User: The target is 30S ribosomal protein S8 from Archaea.

Target sequence: MNKIKTNENIGRRECVVYSTKQIKAFIDLLKAEGYLGDYEEFSDRYSKKMRLKLLNKVNGIGIVKPHYSMSSSDISKYEERYIPSKDFGILVLSTSKGLMTHRKAREQNIGGRLLAYIY

Starting binder sequence: MREYIERKAREFARLFVRAVRAVEAGDDAASDENKDKLQRVLEQVPARLKAESDRKEFANLFLEFFLEEFSQ

Folding the sequences together gives this model.
Amino acid sequence: MNKIKTNENIGRRECVVYSTKQIKAFIDLLKAEGYLGDYEEFSDRYSKKMRLKLLNKVNGIGIVKPHYSMSSSDISKYEERYIPSKDFGILVLSTSKGLMTHRKAREQNIGGRLLAYIY
Amino acid sequence: MREYIERKAREFARLFVRAVRAVEAGDDAASDENKDKLQRVLEQVPARLKAESDRKEFANLFLEFFLEEFSQ
Repeated sequence: MNKIKTNENIGRRECVVYSTKQIKAFIDLLKAEGYLGDYEEFSDRYSKKMRLKLLNKVNGIGIVKPHYSMSSSDISKYEERYIPSKDFGILVLSTSKGLMTHRKAREQNIGGRLLAYIY
Repeated sequence: MREYIERKAREFARLFVRAVRAVEAGDDAASDENKDKLQRVLEQVPARLKAESDRKEFANLFLEFFLEEFSQ
């Protein structure tokens, strides 16, 4: 069945990344937004790694130019401009606490440099 | 077509990591330069990826390759 073959290809959509505190925090945010599935942490002799399940849920991406700074109060304006739905889609910001989503930045009441959007 | 999509998604991911690293370092000129390169890649992709499924494949491969590159 075509669906079974597609799931086998998608089910083999895993990747292994180095597990750092910053990337893990961002991965947790992407999982909360529905873009990543469960992950498994493991160590080899030299480093901690994560095996990530990729859900094939991204519909589009874009880069934000030229404006780069965004206060927490500005988030709603950029959300409306760049992502098609309040229910899904994220703005990606670089903040003093690392990469995060606009929802997390709003929760923490911080701003940052708006880099991209995903939906 | 798949080889093209993978090549462009990986190129885009590498450039995006460079842009993020430049922003983290406070290097606005390097950040702007990398964003210009990113935009040029995005302009090339729509000319070759007319089908919605191909554009979604690009976006999802970008996410995969970005996480790999940024974790390093």

Model: All structures and binding changes here are computed, not measured, and reflect how a model rates each variant's predicted interface.

User: Would N60V+E64N be a predicted gain or loss for binding to the target?

Model: A large predicted loss, so the starting design remains the reference. In the binder's third helix, N60 hydrogen-bonds to the target's N56 and the backbone of its K57 and V58, while E64 rests against its C15 and L54. The mutant has no reliably modelled placement. Valine's side chain cannot hydrogen-bond, which may matter, but either substitution could be responsible.

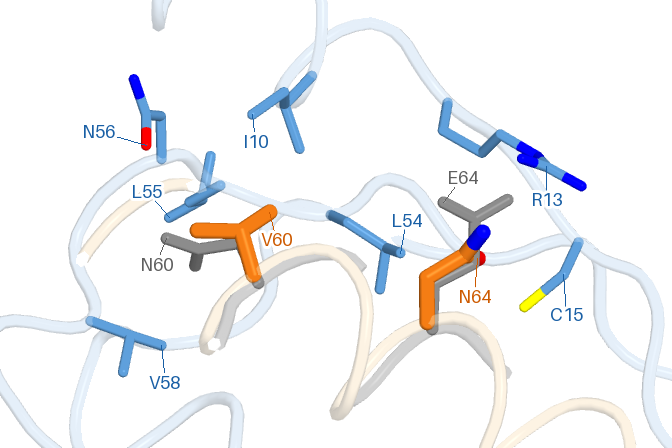
N60V+E64N near the target's R13, C15, L54, N56 and V58, with old side chains in gray, new ones in orange and target residues in blue. Throughout, dashed lines are the polar contacts of just the one model drawn; the discussion ignores those that don't recur across predictions.

User: Is the K35F version expected to bind better than the reference?

Model: Yes, it is predicted to bind better, and it becomes the reference. In the binder's second helix, K35 touches only the target's K65, whereas phenylalanine reaches its I63, V64, K65 and H67. The ring probably buries more nonpolar surface, and it removes a positive charge beside a target lysine.

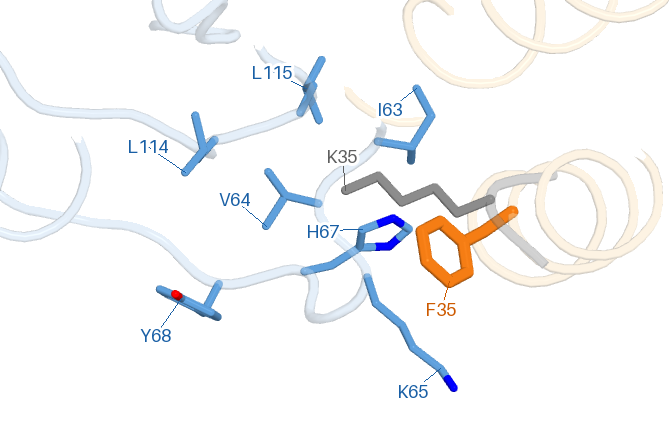
K35F with the target's I63, V64, K65 and H67.

User: Tell me plainly whether F70L helps or harms predicted binding.

Model: Neither, really, so the reference stays. Near the end of the binder's third helix, leucine meets the target's I23 and L99 just as phenylalanine does. This hydrophobic patch apparently does not require an aromatic ring.

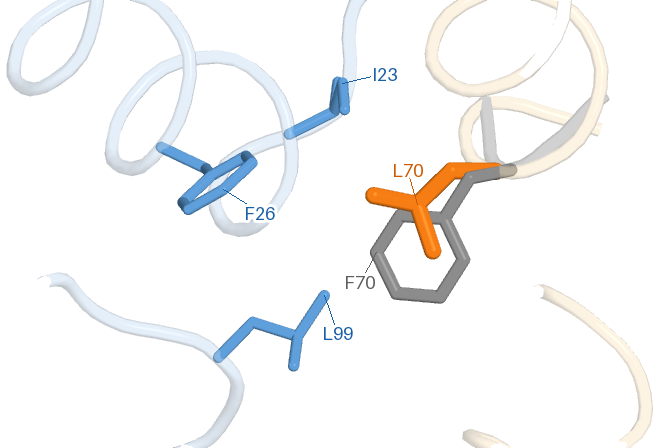
F70L beside the target's I23, F26 and L99.

User: Does F12M+S71T come out as a gain or a loss?

Model: Neither one in the predictions, and it is not kept. In the binder's first helix, M12 retains the target's I63 but lets go of its I61. In the third helix, T71 preserves serine's contacts with the target's V17, Y18 and I23, including the hydrogen bond to the Y18 backbone. Both substitutions conserve the side chain's character, which may explain the tolerance.

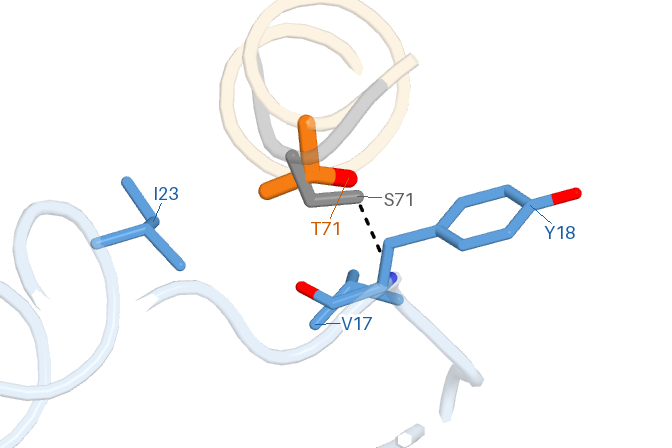
S71T with the target's V17, Y18 and I23.

User: Is the R2G+N60D mutant a better binder than the reference?

Model: No, they are predicted to be on par, and the reference stands. The binder's R2, at the start of the first helix, only grazes the target's E8, and glycine makes no lasting contact. D60 loses the hydrogen bond to the target's N56 but keeps those to the backbone of its K57 and V58. Aspartate has asparagine's length and accepts hydrogen bonds, which may be enough here.

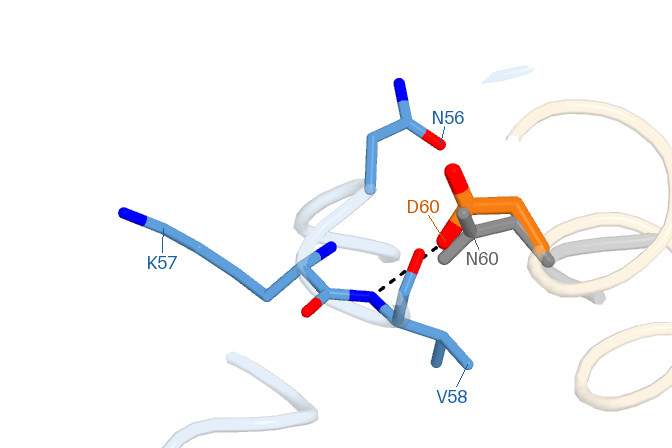
N60D with the target's N56, K57 and V58.

User: Does F70Y help or harm?

Model: Neither, as modelled, so it is left out. The binder's tyrosine lies against the target's I23 and L99, as phenylalanine does, and its hydroxyl finds no hydrogen-bond partner on the target. Contacts shift along the binder's first helix with no net effect.

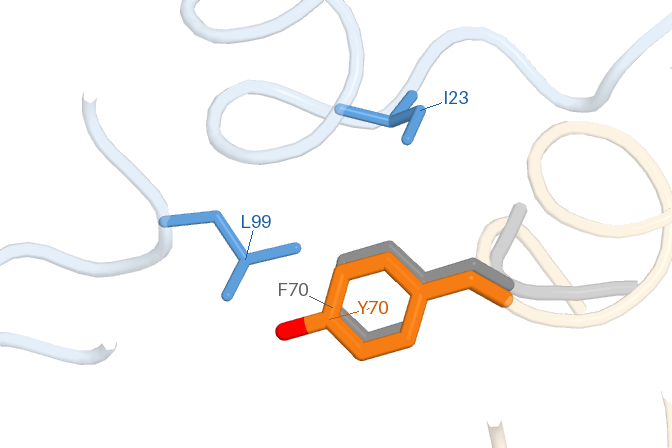
F70Y next to the target's I23 and L99.

User: Would N60S be a gain or a loss?

Model: A predicted loss, so the binder keeps N60. Serine still hydrogen-bonds to the target's N56, but gives up the close packing and the bonds to the backbone of its K57 and V58. It is probably too short to reach them. Since aspartate keeps those backbone bonds and is tolerated, they appear to matter more than the bond to N56.

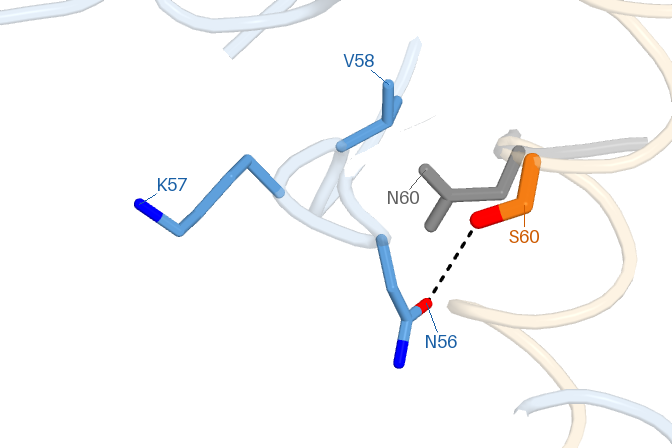
N60S beside the target's N56, K57 and V58.

User: Does K56R+L67F make a better binder than the reference?

Model: No, predicted binding is comparable, and neither substitution is kept. In the binder's third helix, R56 retains lysine's hydrogen bond to the target's N59 and adds one to the backbone of its N56. L67 touches the target's L36, while F67 also reaches its I23, F26, I27, L30 and L52. The binder's F66 and S71 lose some packing, which may offset the additions.

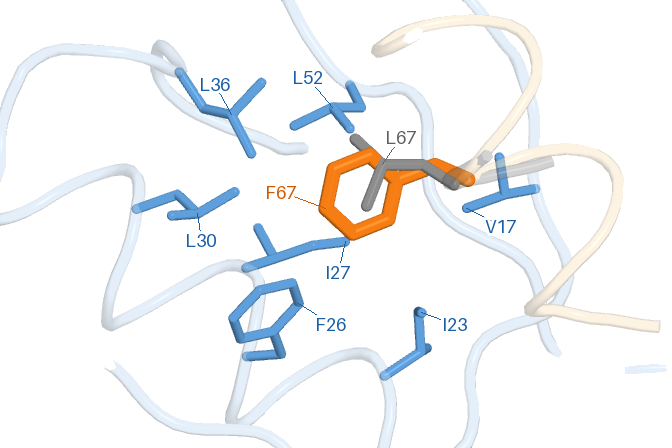
L67F among the target's I23, F26, I27, L30, L36 and L52.

User: Tell me plainly whether F16Y+S31E helps or harms.

Model: Neither, by prediction, so the reference holds. In the binder's first helix, F16 sits against the target's I63, L115 and A116. Tyrosine keeps I63 but trades the remaining packing for a hydrogen bond to the L115 backbone. In the second helix, S31 only brushes the target's H67, while E31 forms a salt bridge with its R113. The binder's D28 loses its own bridge to R113, so this looks like an exchange of partners.

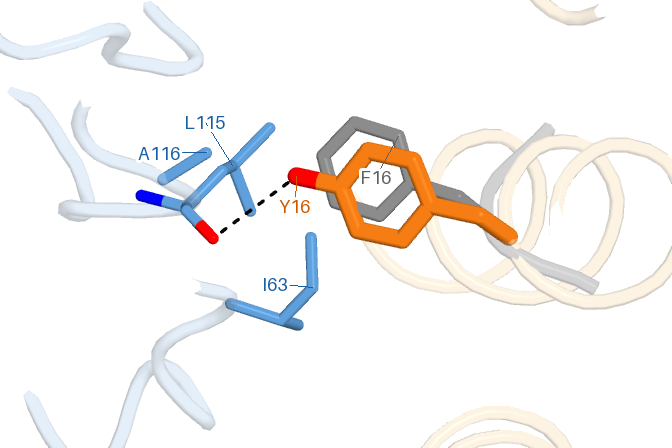
F16Y with the target's I63, L115 and A116.

User: Is S31A+A59Y a gain or a loss for binding?

Model: A predicted gain, and this mutant becomes the reference. The binder's A31 has no persistent target contact. In the third helix, A59 touches the target's V58, G60 and I61, and tyrosine extends that to its N59. A broad ring could cover the exposed backbone around that glycine well, though alanine at binder position 31 could also help by favoring a helix. Neither substitution is isolated.

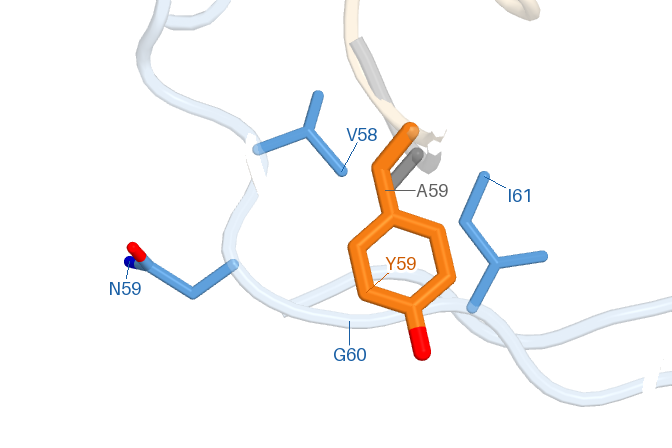
A59Y beside the target's V58, N59, G60 and I61.

User: Is the E68Q version a better binder than the reference?

Model: No, they are level in the predictions, so E68 stays. This glutamate in the binder's third helix skims the target's C15, V16 and V17, and glutamine settles against V17. With no salt bridge to lose, the charge seems dispensable.

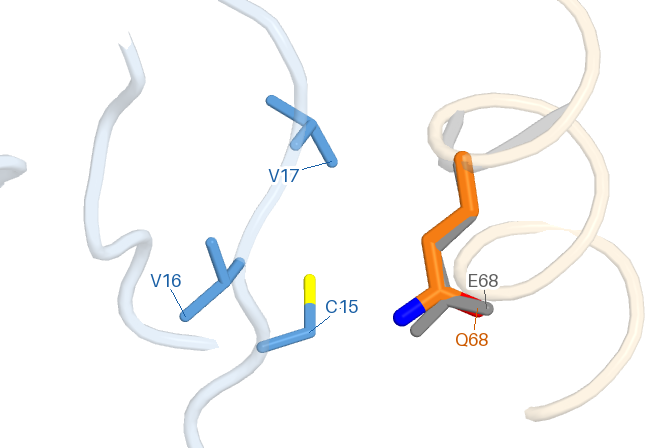
E68Q along the target's C15, V16 and V17.

User: Does F35A+Y59A help or harm?

Model: It harms predicted binding, so both rings stay. In the reference, the binder's F35 covers the target's I63, V64, K65, P66 and L115, while alanine reaches only K65. Removing the binder's Y59 ring gives up the target's N59 and I61. Lost buried surface is the likely cause, although each position's share is unknown.

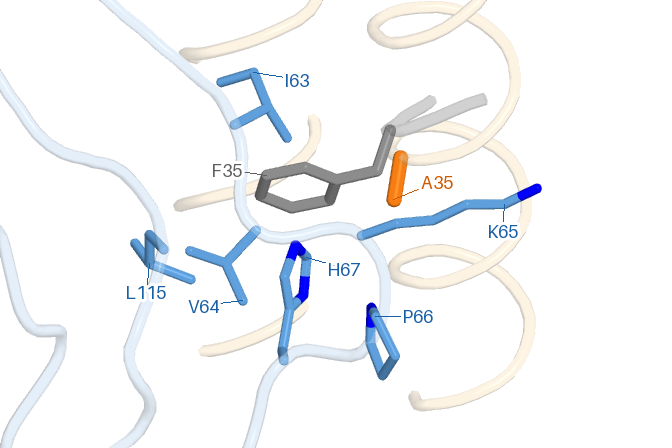
F35A with the target's I63, V64, K65, P66 and L115.

User: Would F16Y+E57A be a gain or a loss?

Model: A loss, as computed, and it is dropped. Here the binder's Y16 only grazes the target's L115 and A116, without phenylalanine's contact to I63 or the backbone hydrogen bond seen in F16Y+S31E. Binder position 57, in the third helix, has no stable target contact before or after. Poorer seating of the ring is plausible, but the earlier neutral result means tyrosine does not always cost binding in these models.

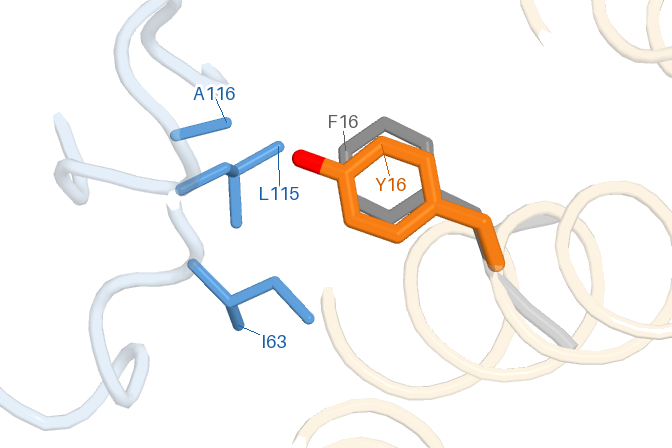
F16Y near the target's I63, L115 and A116.

User: Is L63F+E68Q a better binder than the reference?

Model: No, they are expected to bind similarly, and the reference is unchanged. In the binder's third helix, L63 touches the target's L36, and phenylalanine also reaches its L30, Y35 and V58. The binder's Q68 now leans on the target's C15. Since E68Q alone is neutral, the larger ring seems to add little, perhaps because the binder's F66 loses the target's F26.

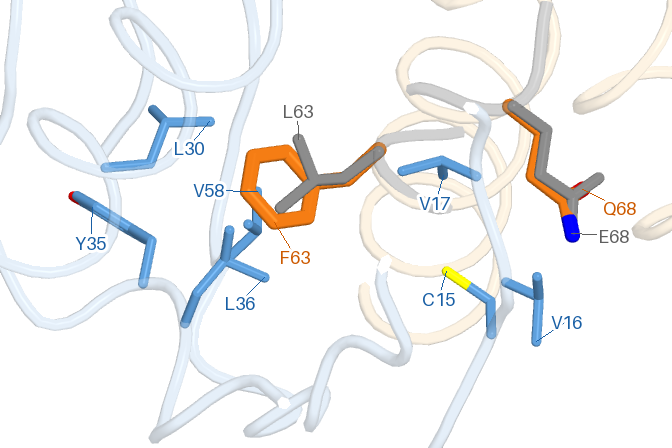
L63F+E68Q with the target's C15, V17, L30, Y35, L36 and V58.

User: Plainly, does V20A+Q72S help or harm?

Model: It harms binding in the predictions and is not kept. In the binder's first helix, V20 rests on the target's L99, whereas alanine loses it and only skims the target's S94 and L115. At the binder's tail, S72 touches the target's Y18 as glutamine does. The lost hydrophobic contact is the likelier explanation, though the two changes are not separated.

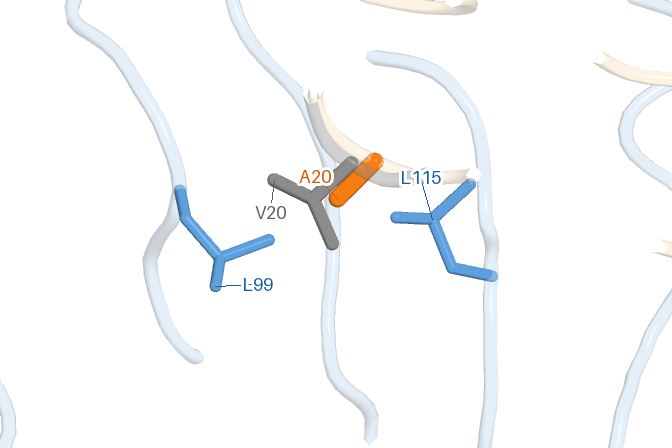
V20A near the target's L99 and L115.

User: Is A19L+P46A a gain or a loss?

Model: A predicted gain, making it the new reference. In the binder's first helix, A19 has no lasting target contact, while leucine reaches the target's P66, a suitable nonpolar partner. Binder position 46, in the second helix, stays off the interface, but replacing proline could steady that helix. Either or both may contribute, even as the binder's F12 loses the target's I63 and its F35 loses the target's L115.

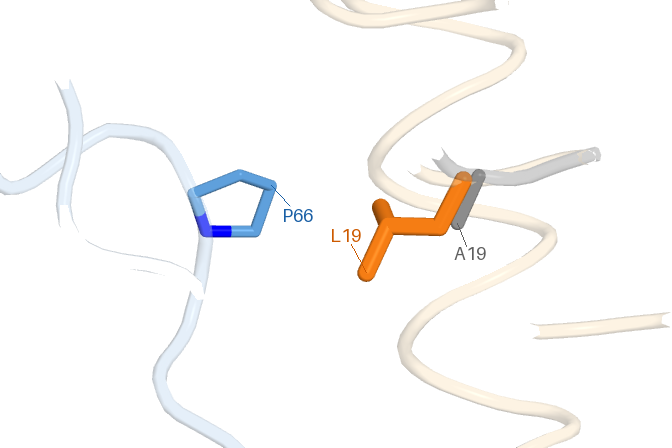
A19L beside the target's P66.

User: Is the E57A+F70Y version a better binder than the reference?

Model: No, the predictions put them on par, so the reference stays. The binder's E57 now brushes the target's R13, and alanine loses that touch. The binder's Y70 keeps the target's I23 and L99 and hydrogen-bonds to its Q22, with no evident benefit. E57A being tolerated here also points toward tyrosine as the cause of the F16Y+E57A loss, without proving it.

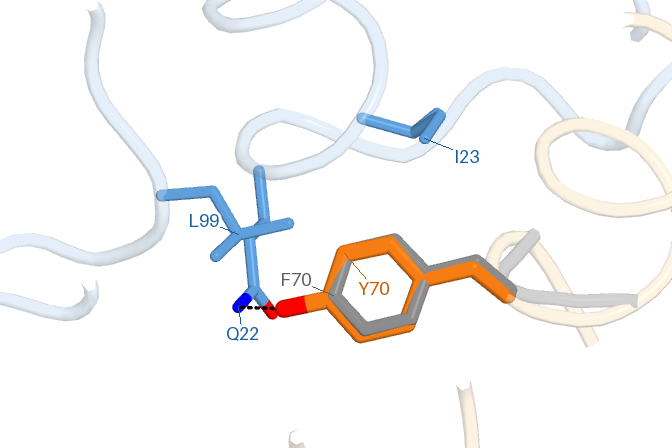
F70Y with the target's Q22, I23 and L99.

User: Which design comes out best overall?

Model: The one carrying A19L+S31A+K35F+P46A+A59Y, which is predicted to bind far better than the starting design and has a confidently modelled interface.

Its sequence is: MREYIERKAREFARLFVRLVRAVEAGDDAAADENFDKLQRVLEQVAARLKAESDRKEFYNLFLEFFLEEFSQ

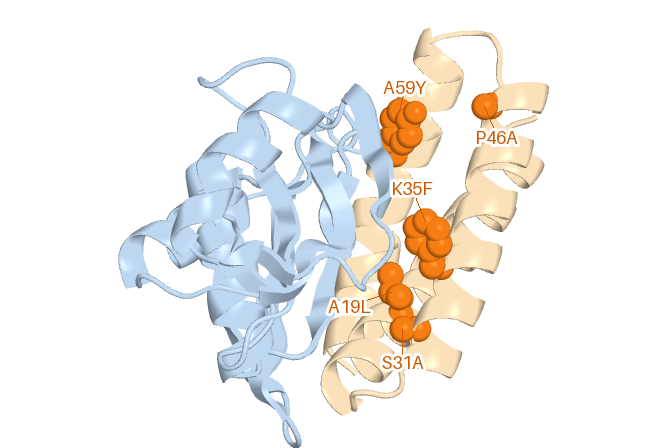
The whole final complex, with the target in pale blue, the binder in pale orange and side chains that differ from the start as orange spheres.

User: What does this target want from a binder?

Model: The predictions favor nonpolar coverage of the target's stretch from V58 to P66, together with a well-placed polar anchor. The clearest gain is phenylalanine at binder position 35, over the target's I63 to P66. The binder's Y59 over the target's V58 to I61, and its L19 against the target's P66, are also favored, though each arrives with an alanine substitution that may share the credit. Binder position 60 suits asparagine, or apparently aspartate, bonding to the backbone of the target's K57 and V58.

The models also support keeping the binder's F16 against the target's I63 and A116, and its V20 against the target's L99. Binder position 70 accepts phenylalanine, leucine or tyrosine, and position 71 a small hydroxyl side chain. An acidic residue facing the target's R113, the binder's D28 in the final design, is a recurring feature.

They disfavor serine at binder position 60 and, from paired substitutions, warn against N60V+E64N, shrinking the binder's V20 or its F35 and Y59 to alanine, and possibly F16Y. Larger rings at binder positions 63 and 67 touch more of the target without a predicted gain, so extra contacts alone are not enough.